Reshaping a minibinder against phosphinothricin acetyltransferase

The target is phosphinothricin acetyltransferase, with this sequence: MTIRPATAADLAEVAAIYAHYVATSVITFDEVAPEAAFWEERLRELDGRGLPFLVADVEGEVAGYAYASQWRPKPAYRHSVEDSIYLAPGRTGRGLGRALLGELLPRCAKAGVRQVVAVIADTGEQGSAALHRSFGFEPAGRLKGVGFKLGRWVDTELMQLDLTG

The starting design is an 84-residue minibinder: RRRTRRDLRRVRRYREYIRIFNEYIRRAYRDFRAALRRALESGSGDPEELREIVRYYGRAIRSAASLRRRIRRKLNDVLRRLRR

Predicted structure:
């Protein structure tokens, strides 16, 4: 297994992973899978800003991806990012999320990122929250009922890591 | 060999992704029809509301179909290698 920067050749597989969760779960609030152009632009944008977009390459398969993008659009947020981590269906519970986040965070620090935010939909499952806690993220708030998807109201849990020490 | 085993795993994964996009498109068509029915049953028939429903679901379906085509091309390339 190799954690490496994503290339354009990876993006159809990245999009497929995300589309699965768009269609089947509340872990993302997107209801429409983004177009190919979105993924191409995201890759170009992050590369141009020195922010990481990584894939977990398992013997030639894209088994997961992670990237860090600016927390919110206003320029004052340029030192704060949100992490996004998604694993291919059937690849959870195998340490891939830990490997991706473990490579993502040092690269964020090298790029001058000061704060990393995780936005975690409350599915009743603890895997994402536990993963982020294991890297030192701390609770930063809970937004009640802010999402509605698949017929249910969904809370989000915010977690935050300070990279400045 | 390792190369052949890798290619067989790729075929399996690519077929899984195609199934995901197929299911997504089916659901998008069902949701589209339901949204149209609700808009027409409200009695308004507002052309702008109907246009937005068509645009929204049209983008979703076209996006998924385009991504599915990219995965199909990758699948076909691997299958051609395995035929040797």
């Amino acid at each position: 297994m190799t954690i490496r920067p994503a290339t354009a050749a990876d993006l159809a597989e990245v999009a497929a992973i995300y589309a699965h969760y768009v269609a089947t779960s509340v872990i993302t609030f997107d209801e429409v899978a983004p177009e190919a152009a979105f993924w191409e632009e995201r890759l170009r944008e992050l590369d141009g800003r020195g922010l990481p977009f990584l894939v977990a390459d398992v013997e030639g398969e894209v088994a997961g991806y992670a990237y860090a993008s600016q927390w919110r659009p206003k320029p004052a947020y340029r030192h704060s990012v949100e992490d996004s981590i998604y694993l291919a269906p059937g690849r959870t519970g195998r340490g891939l999320g830990r490997a991706l986040l473990g490579e993502l965070l040092p690269r964020c620090a090298k790029a001058g990122v000061r704060q990393v935010v995780a936005v975690i939909a409350d599915t009743g499952e603890q895997g994402s929250a536990a993963l982020h806690r294991s890297f030192g993220f701390e609770p930063a708030g809970r937004l009640k009922g802010v999402g509605f998807k698949l017929g249910r109201w969904v809370d989000t849990e915010l977690m935050q890591l300070d990279l400045t020490g | 060999r390792r190369r052949t085993r890798r290619d067989l795993r790729r075929v399996r994964r690519y077929r899984e992704y195609i199934r995901i996009f197929n299911e997504y498109i089916r659901r998008a068509y069902r949701d589209f029809r339901a949204a149209l029915r609700r808009a027409l049953e409200s009695g308004s028939g507002d052309p702008e509301e109907l246009r937005e429903i068509v645009r929204y679901y049209g983008r979703a379906i076209r996006s998924a179909a385009s991504l599915r085509r990219r995965i199909r091309r990758k699948l076909n390339d691997v299958l051609r290698r395995l035929r040797r």

Every structure and outcome here is computed rather than measured, with binding inferred from models of the complex.

The binder lays two helices across a target surface rich in alanine and glutamate. On its first helix, Tyr14, Tyr17, Ile20, Phe21 and Tyr24 follow the target helix that runs through Glu13, Ala16, Ala19, His20 and Ala23, while Arg6, Arg9 and Arg13 reach toward the target's Glu59 to Glu61 stretch. On its second helix, Tyr56, Ala60 and Ser63 meet the target's Val32 to Glu35 loop, and Leu67 and Ile71 cover target Ala15 and Ala12. Below, residues belong to the binder unless marked as the target's.

Step 1. Tyr56Lys replaces a second-helix ring that rests on target Val32. Predicted binding improves greatly, and this becomes the working design. The lysine only grazes Val32, but contacts shift elsewhere: Ile20 gains target Ala19 and Pro89, and Phe21 moves from target Ala19 to Ala15. Removing the ring may let the helices settle differently, and a positive charge plausibly suits nearby target Glu31.

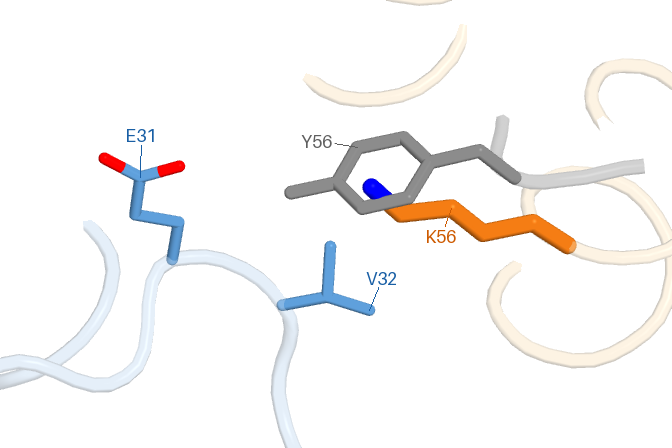
Tyr56Lys beside target Glu31 and Val32, with the old side chain gray, the new one orange and the target's residues blue. The close-ups each come from a single predicted structure, whose polar contacts are dashed; the text goes by what most predictions agree on, which may be fewer bonds.

Step 2. Arg9Val/Arg10Lys/Phe21His alters the first helix, where Arg9 forms a salt bridge with target Glu59, Arg10 hydrogen-bonds to the backbone of target Gly60, and Phe21 covers target Ala15 and Ala16. What these swaps do is sharply reduce modelled binding, so they are dropped. The salt bridge and hydrogen bond disappear, and His21 keeps only target Ala16. The lost charge pair or a polar ring over alanines could be responsible.

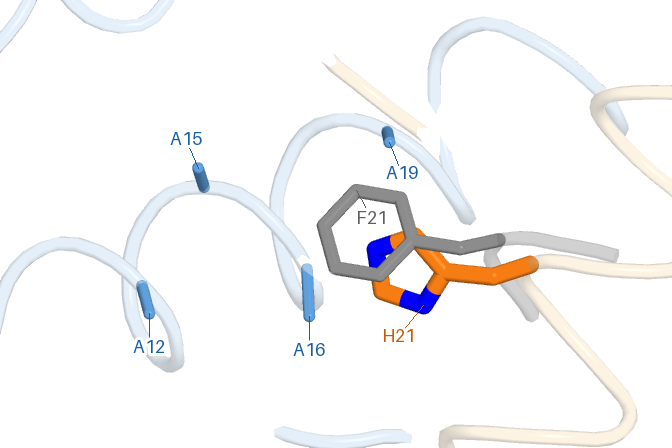
Phe21His with target Ala12, Ala15, Ala16 and Ala19.

Step 3. Arg12Ala trims a first-helix arginine that has no lasting contact with the target. Expected binding is on par with that of the working design, which stays as it is. The alanine makes no contact either, suggesting that this side chain contributes little to the interface.

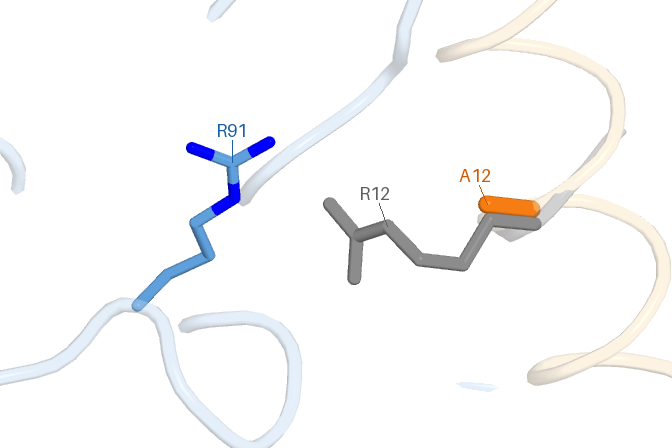
Arg12Ala with target Arg91.

Step 4. Arg15Leu/Arg19Glu/Arg70Ala/Arg73Glu replaces two arginines on each helix. Only Arg70 engages the target, lying against its Ala12 and pairing with its Glu40. The set seems to diminish predicted affinity severely and is discarded. Ala70 hardly reaches target Ala12, while Arg10 loses target Gly60 and Tyr17 loses target Ile17. No single swap can be blamed, but so large a loss of positive charge may weaken attraction to this acidic surface.

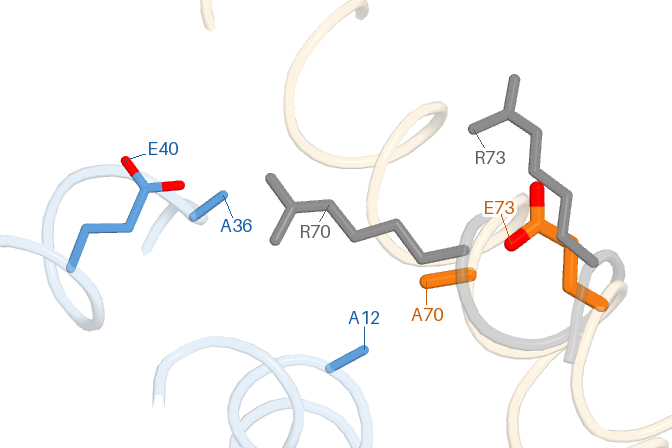
Arg70Ala and Arg73Glu with target Ala12, Ala36 and Glu40.

Step 5. Asp7Leu removes an acid early in the first helix that makes no regular target contact. The prediction: essentially no change in binding, and the swap is not kept. Leu7 also stays clear of the target. Elsewhere, Lys56 settles onto target Val32 and Arg10 loses its hydrogen bond to target Gly60, shifts that may be minor or may cancel.

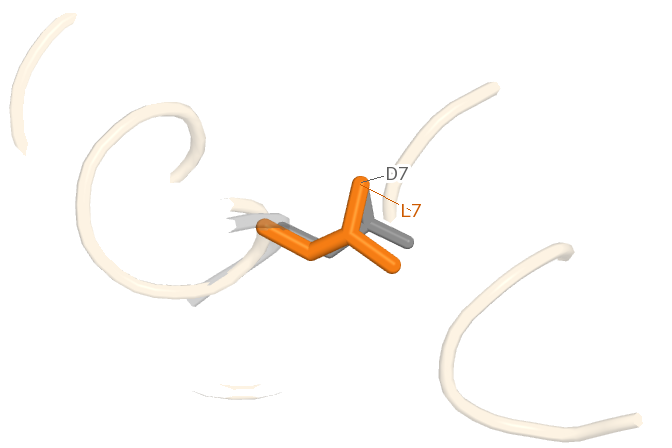
Asp7Leu, with no target residue near enough to draw.

Step 6. Phe21Val/Tyr24Leu/Arg27Lys/Leu67Glu spans both helices. Phe21 covers target Ala15 and Ala16, Tyr24 and Arg27 hydrogen-bond to the target backbone at Ala33 and Ala23 respectively, and Leu67 sits among target Ala12, Ala15 and Ala36. Computed binding worsens drastically, and the working design stands. The variant cannot be placed reliably on the target, so its contacts are unknown. A carboxylate amid methyl groups is probably costly, as shrinking two aromatic residues may be, but the effects cannot be separated.

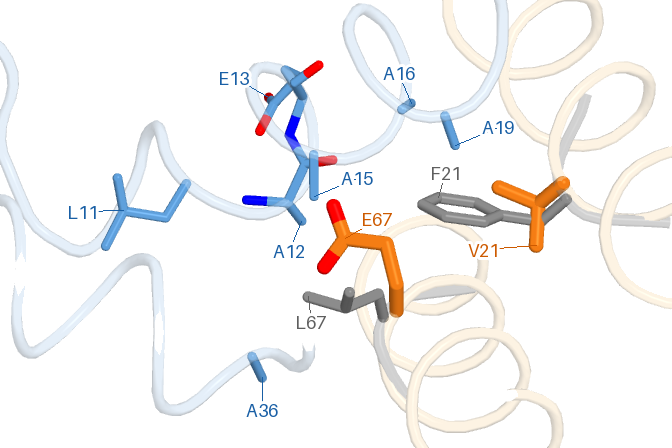
Leu67Glu and Phe21Val laid onto the earlier design's pose, with target Leu11, Ala12, Glu13, Ala15, Ala16, Ala19 and Ala36.

Step 7. Tyr17Trp enlarges a first-helix residue that touches target Glu13, Ala16 and Ile17 and hydrogen-bonds to the backbone of target Val62. What this lone swap does is cut predicted binding steeply, so tyrosine stays. Tryptophan keeps target Glu13 and Ala16 but loses Ile17 and the hydrogen bond, and the binder's Ile20 comes away from target Ala19 and Pro89. The larger ring, which lacks the hydroxyl, likely fits poorly and displaces its neighbours.

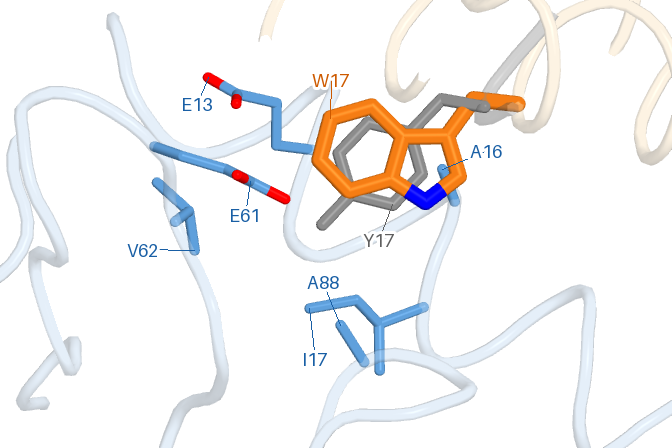
Tyr17Trp with target Glu13, Ala16, Ile17, Glu61, Val62 and Ala88.

Step 8. Arg13Phe/Ile20Thr/Lys74Tyr changes three interface residues. Arg13 pairs with target Glu61 and bonds to the backbone of target Pro89, Ile20 lies on target Ala19, His20 and Pro89, and Lys74 pairs with target Glu13 and bonds to the backbone of target Ala9. Modelled binding is far worse than that of the working design, and the set is rejected. No dependable arrangement of the complex emerges. The rings cannot form salt bridges and threonine offers less nonpolar surface, any of which might contribute.

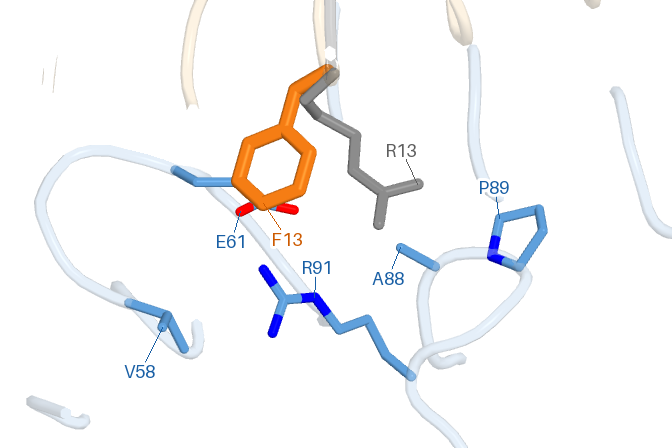
Arg13Phe laid onto the earlier design's pose, with target Val58, Glu61, Ala88, Pro89 and Arg91.

Step 9. Arg6Ala/Ile20Phe/Arg70Gly replaces the arginine against target Glu59, the isoleucine on target Ala19, His20 and Pro89, and the arginine at target Ala12 and Glu40. The trio seems to enhance predicted affinity and joins the working design. Phe20 spans target Ala19, His20 and Ala23, while Ala6 and Gly70 only brush the surface. Phe21 gains target Ala19, Tyr24 gains target Ala23, and Tyr14 hydrogen-bonds to target Glu13, though Tyr17 loses some packing. Better aromatic coverage of the alanines is a plausible cause, but Phe20 is not tested alone. The salt bridge to target Glu40 appears dispensable.

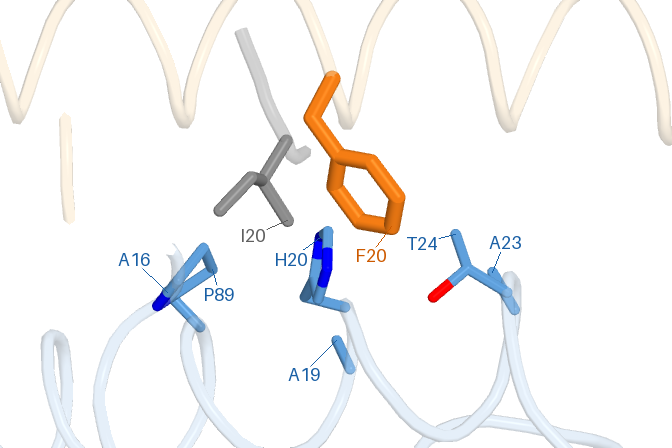
Ile20Phe with target Ala16, Ala19, His20, Ala23, Thr24 and Pro89.

Step 10. Arg10Met/Tyr14Phe/Lys56Arg/Arg59Leu takes away the groups through which Arg10 and Tyr14 hydrogen-bond to target Gly60 and Glu13. Lys56 currently has no stable contact, and Arg59 skims target Val32. The computed result: about the same binding, so none is carried forward. Met10 lies against target Gly60 and Glu61, Phe14 stays on target Glu13, Arg56 pairs with target Glu31, and Leu59 rests on target Val32. These contacts may offset the lost hydrogen bonds, or those bonds may matter little.

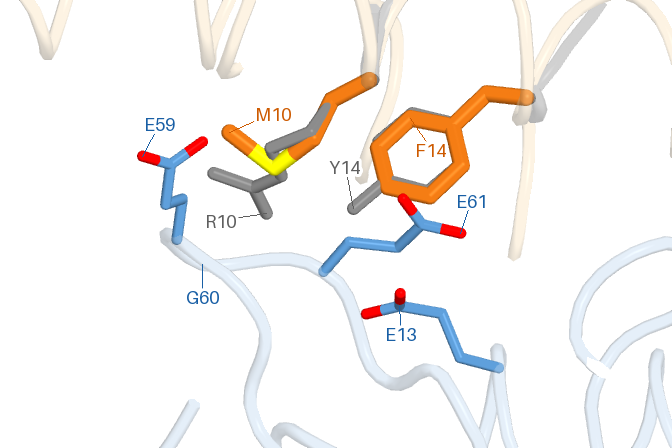
Arg10Met and Tyr14Phe with target Glu13, Glu59, Gly60 and Glu61.

Step 11. Asp7Leu/Ala35Ser/Ala39Trp/Ala64Gly changes three first-helix positions and one on the second helix, none in sustained contact with the target. Predicted binding improves, and all four enter the working design. The new residues also stay off the target, yet Tyr24 regains its bond to the backbone of target Ala33 and Arg62 forms a salt bridge with target Glu35. Direct contacts do not explain the gain, which may reflect a shift in how the helices sit. Asp7Leu alone was neutral earlier, pointing to the other swaps or the combination.

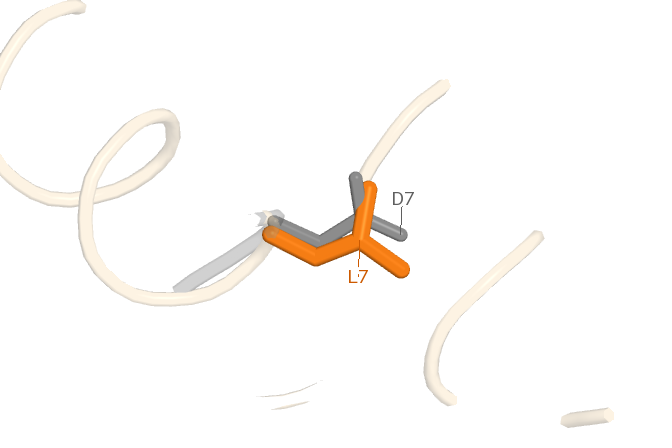
Asp7Leu, with no target residue within drawing range.

Step 12. Ala6Arg/Arg10Asn/Arg13Glu/Ser63Lys involves Ala6 on target Glu59, Arg10 on target Gly60, and Arg13 at target Glu61 and Pro89, along with Ser63, which hydrogen-bonds to the target backbone at Ala33 and Pro34. What the set does is greatly reduce expected binding, and it is left behind. The model finds no trustworthy placement from which to read contacts. An acid at position 13 would probably repel target Glu61, and lysine may be too long for the serine's niche.

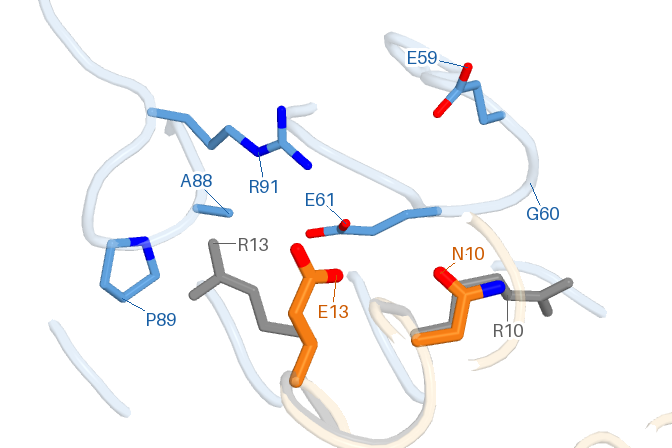
Arg13Glu and Arg10Asn laid onto the earlier design's pose, with target Glu59, Gly60, Glu61, Ala88, Pro89 and Arg91.

Step 13. Arg10Leu changes only the arginine that touches target Gly60 and bonds to its backbone. Predicted binding is level with that of the working design, which keeps arginine. Leucine lies against target Gly60 and Glu61 without the hydrogen bond, so nonpolar contact appears to serve equally well here.

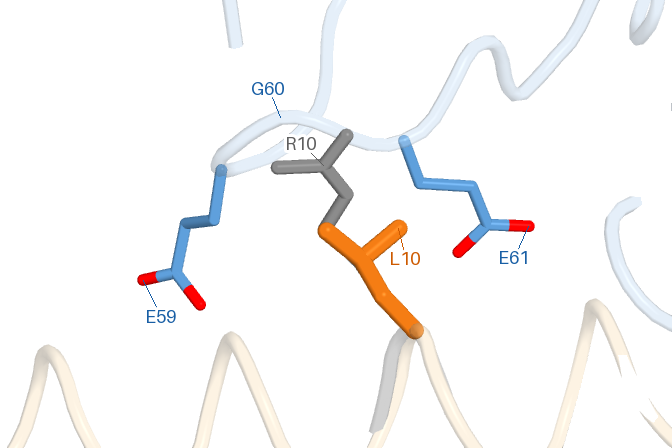
Arg10Leu with target Glu59, Gly60 and Glu61.

Step 14. Arg10Met/Phe21Ala/Arg27Gly/Lys56Leu replaces Arg10 at target Gly60, Phe21 on target Ala16 and Ala19, the now unengaged Arg27, and Lys56, which here pairs with target Glu31 and touches target Val32. The set seems to diminish modelled affinity and is not adopted. Met10 still meets target Gly60, but Ala21 falls short of the surface, and Leu56 loses the salt bridge and scarcely reaches target Val32. Since position 10 tolerates nonpolar residues, the losses at 21 and 56 are likelier causes, and glycine may also loosen the helix.

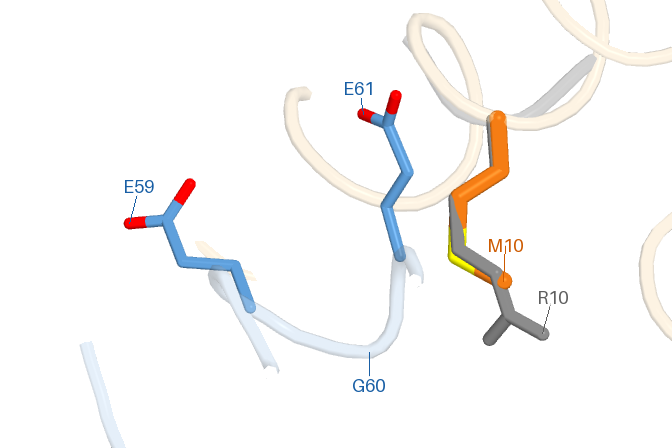
Arg10Met with target Glu59, Gly60 and Glu61.

Step 15. Phe21Glu puts an acid in place of the ring covering target Ala16 and Ala19. The prediction: a worse binder, so phenylalanine stays. Glu21 makes only glancing contact with target Ala19. Phe20 trades target Ala19 for Thr24, Tyr24 loses its bond to target Ala33, and Lys56 loses its salt bridge with target Glu31. This isolated swap suggests that the alanine patch needs nonpolar cover, as it offers a charge no partner.

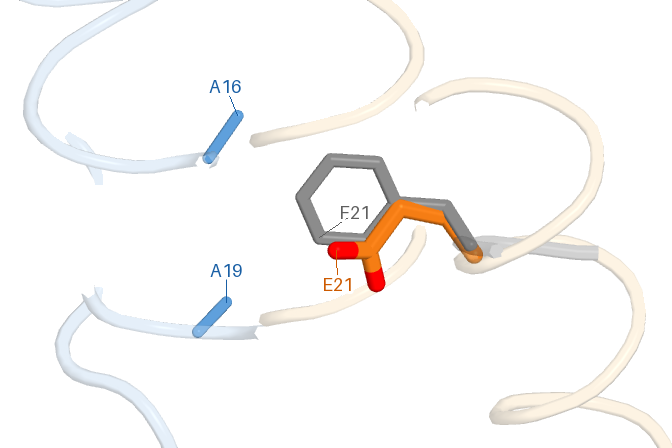
Phe21Glu with target Ala16 and Ala19.

The best design is the one reached in step 11, carrying Arg6Ala/Asp7Leu/Ile20Phe/Ala35Ser/Ala39Trp/Tyr56Lys/Ala64Gly/Arg70Gly. Its interface is modelled with confidence, and it is predicted to bind far better than the start. Its sequence is: RRRTRALLRRVRRYREYIRFFNEYIRRAYRDFRASLRRWLESGSGDPEELREIVRKYGRAIRSGASLRRGIRRKLNDVLRRLRR

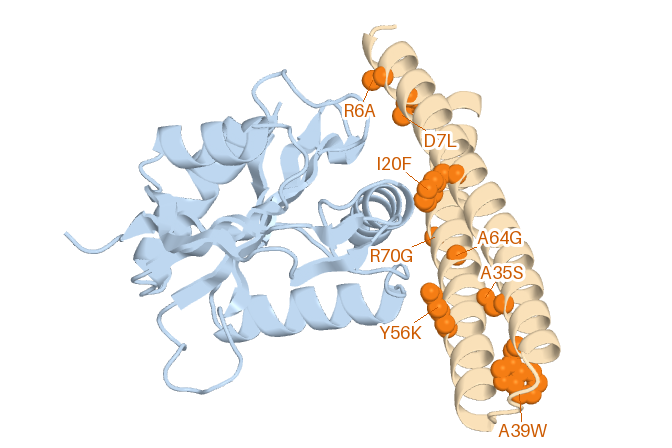
The whole final complex, with the target pale blue, the binder pale orange and side chains that differ from the start as orange spheres.

Against this target, the predictions favor nonpolar cover for its exposed alanines, bordered by positive charges that meet its glutamates. Tyr17, Phe20, Phe21 and Tyr24 supply the cover from the first helix, and Leu67 and Ile71 from the second. Single swaps support tyrosine over tryptophan at 17 and phenylalanine over glutamate at 21, while the rest of that core is inferred from contacts or combined swaps.

Around the core, Arg9, Arg13, Lys56, Arg62 and Lys74 pair with target Glu59, Glu61, Glu31, Glu35 and Glu13 respectively, and the small, polar Ser63 bonds to the target's loop backbone. Lysine is strongly favored over tyrosine at 56. Positions 7, 10 and 12 tolerate the single swaps tried, and 6 and 70 can be small. The predictions argue against acids facing the target's alanines or its Glu61, extra bulk at 17, shrinking the central aromatic residues, and stripping away much of the binder's positive charge at once.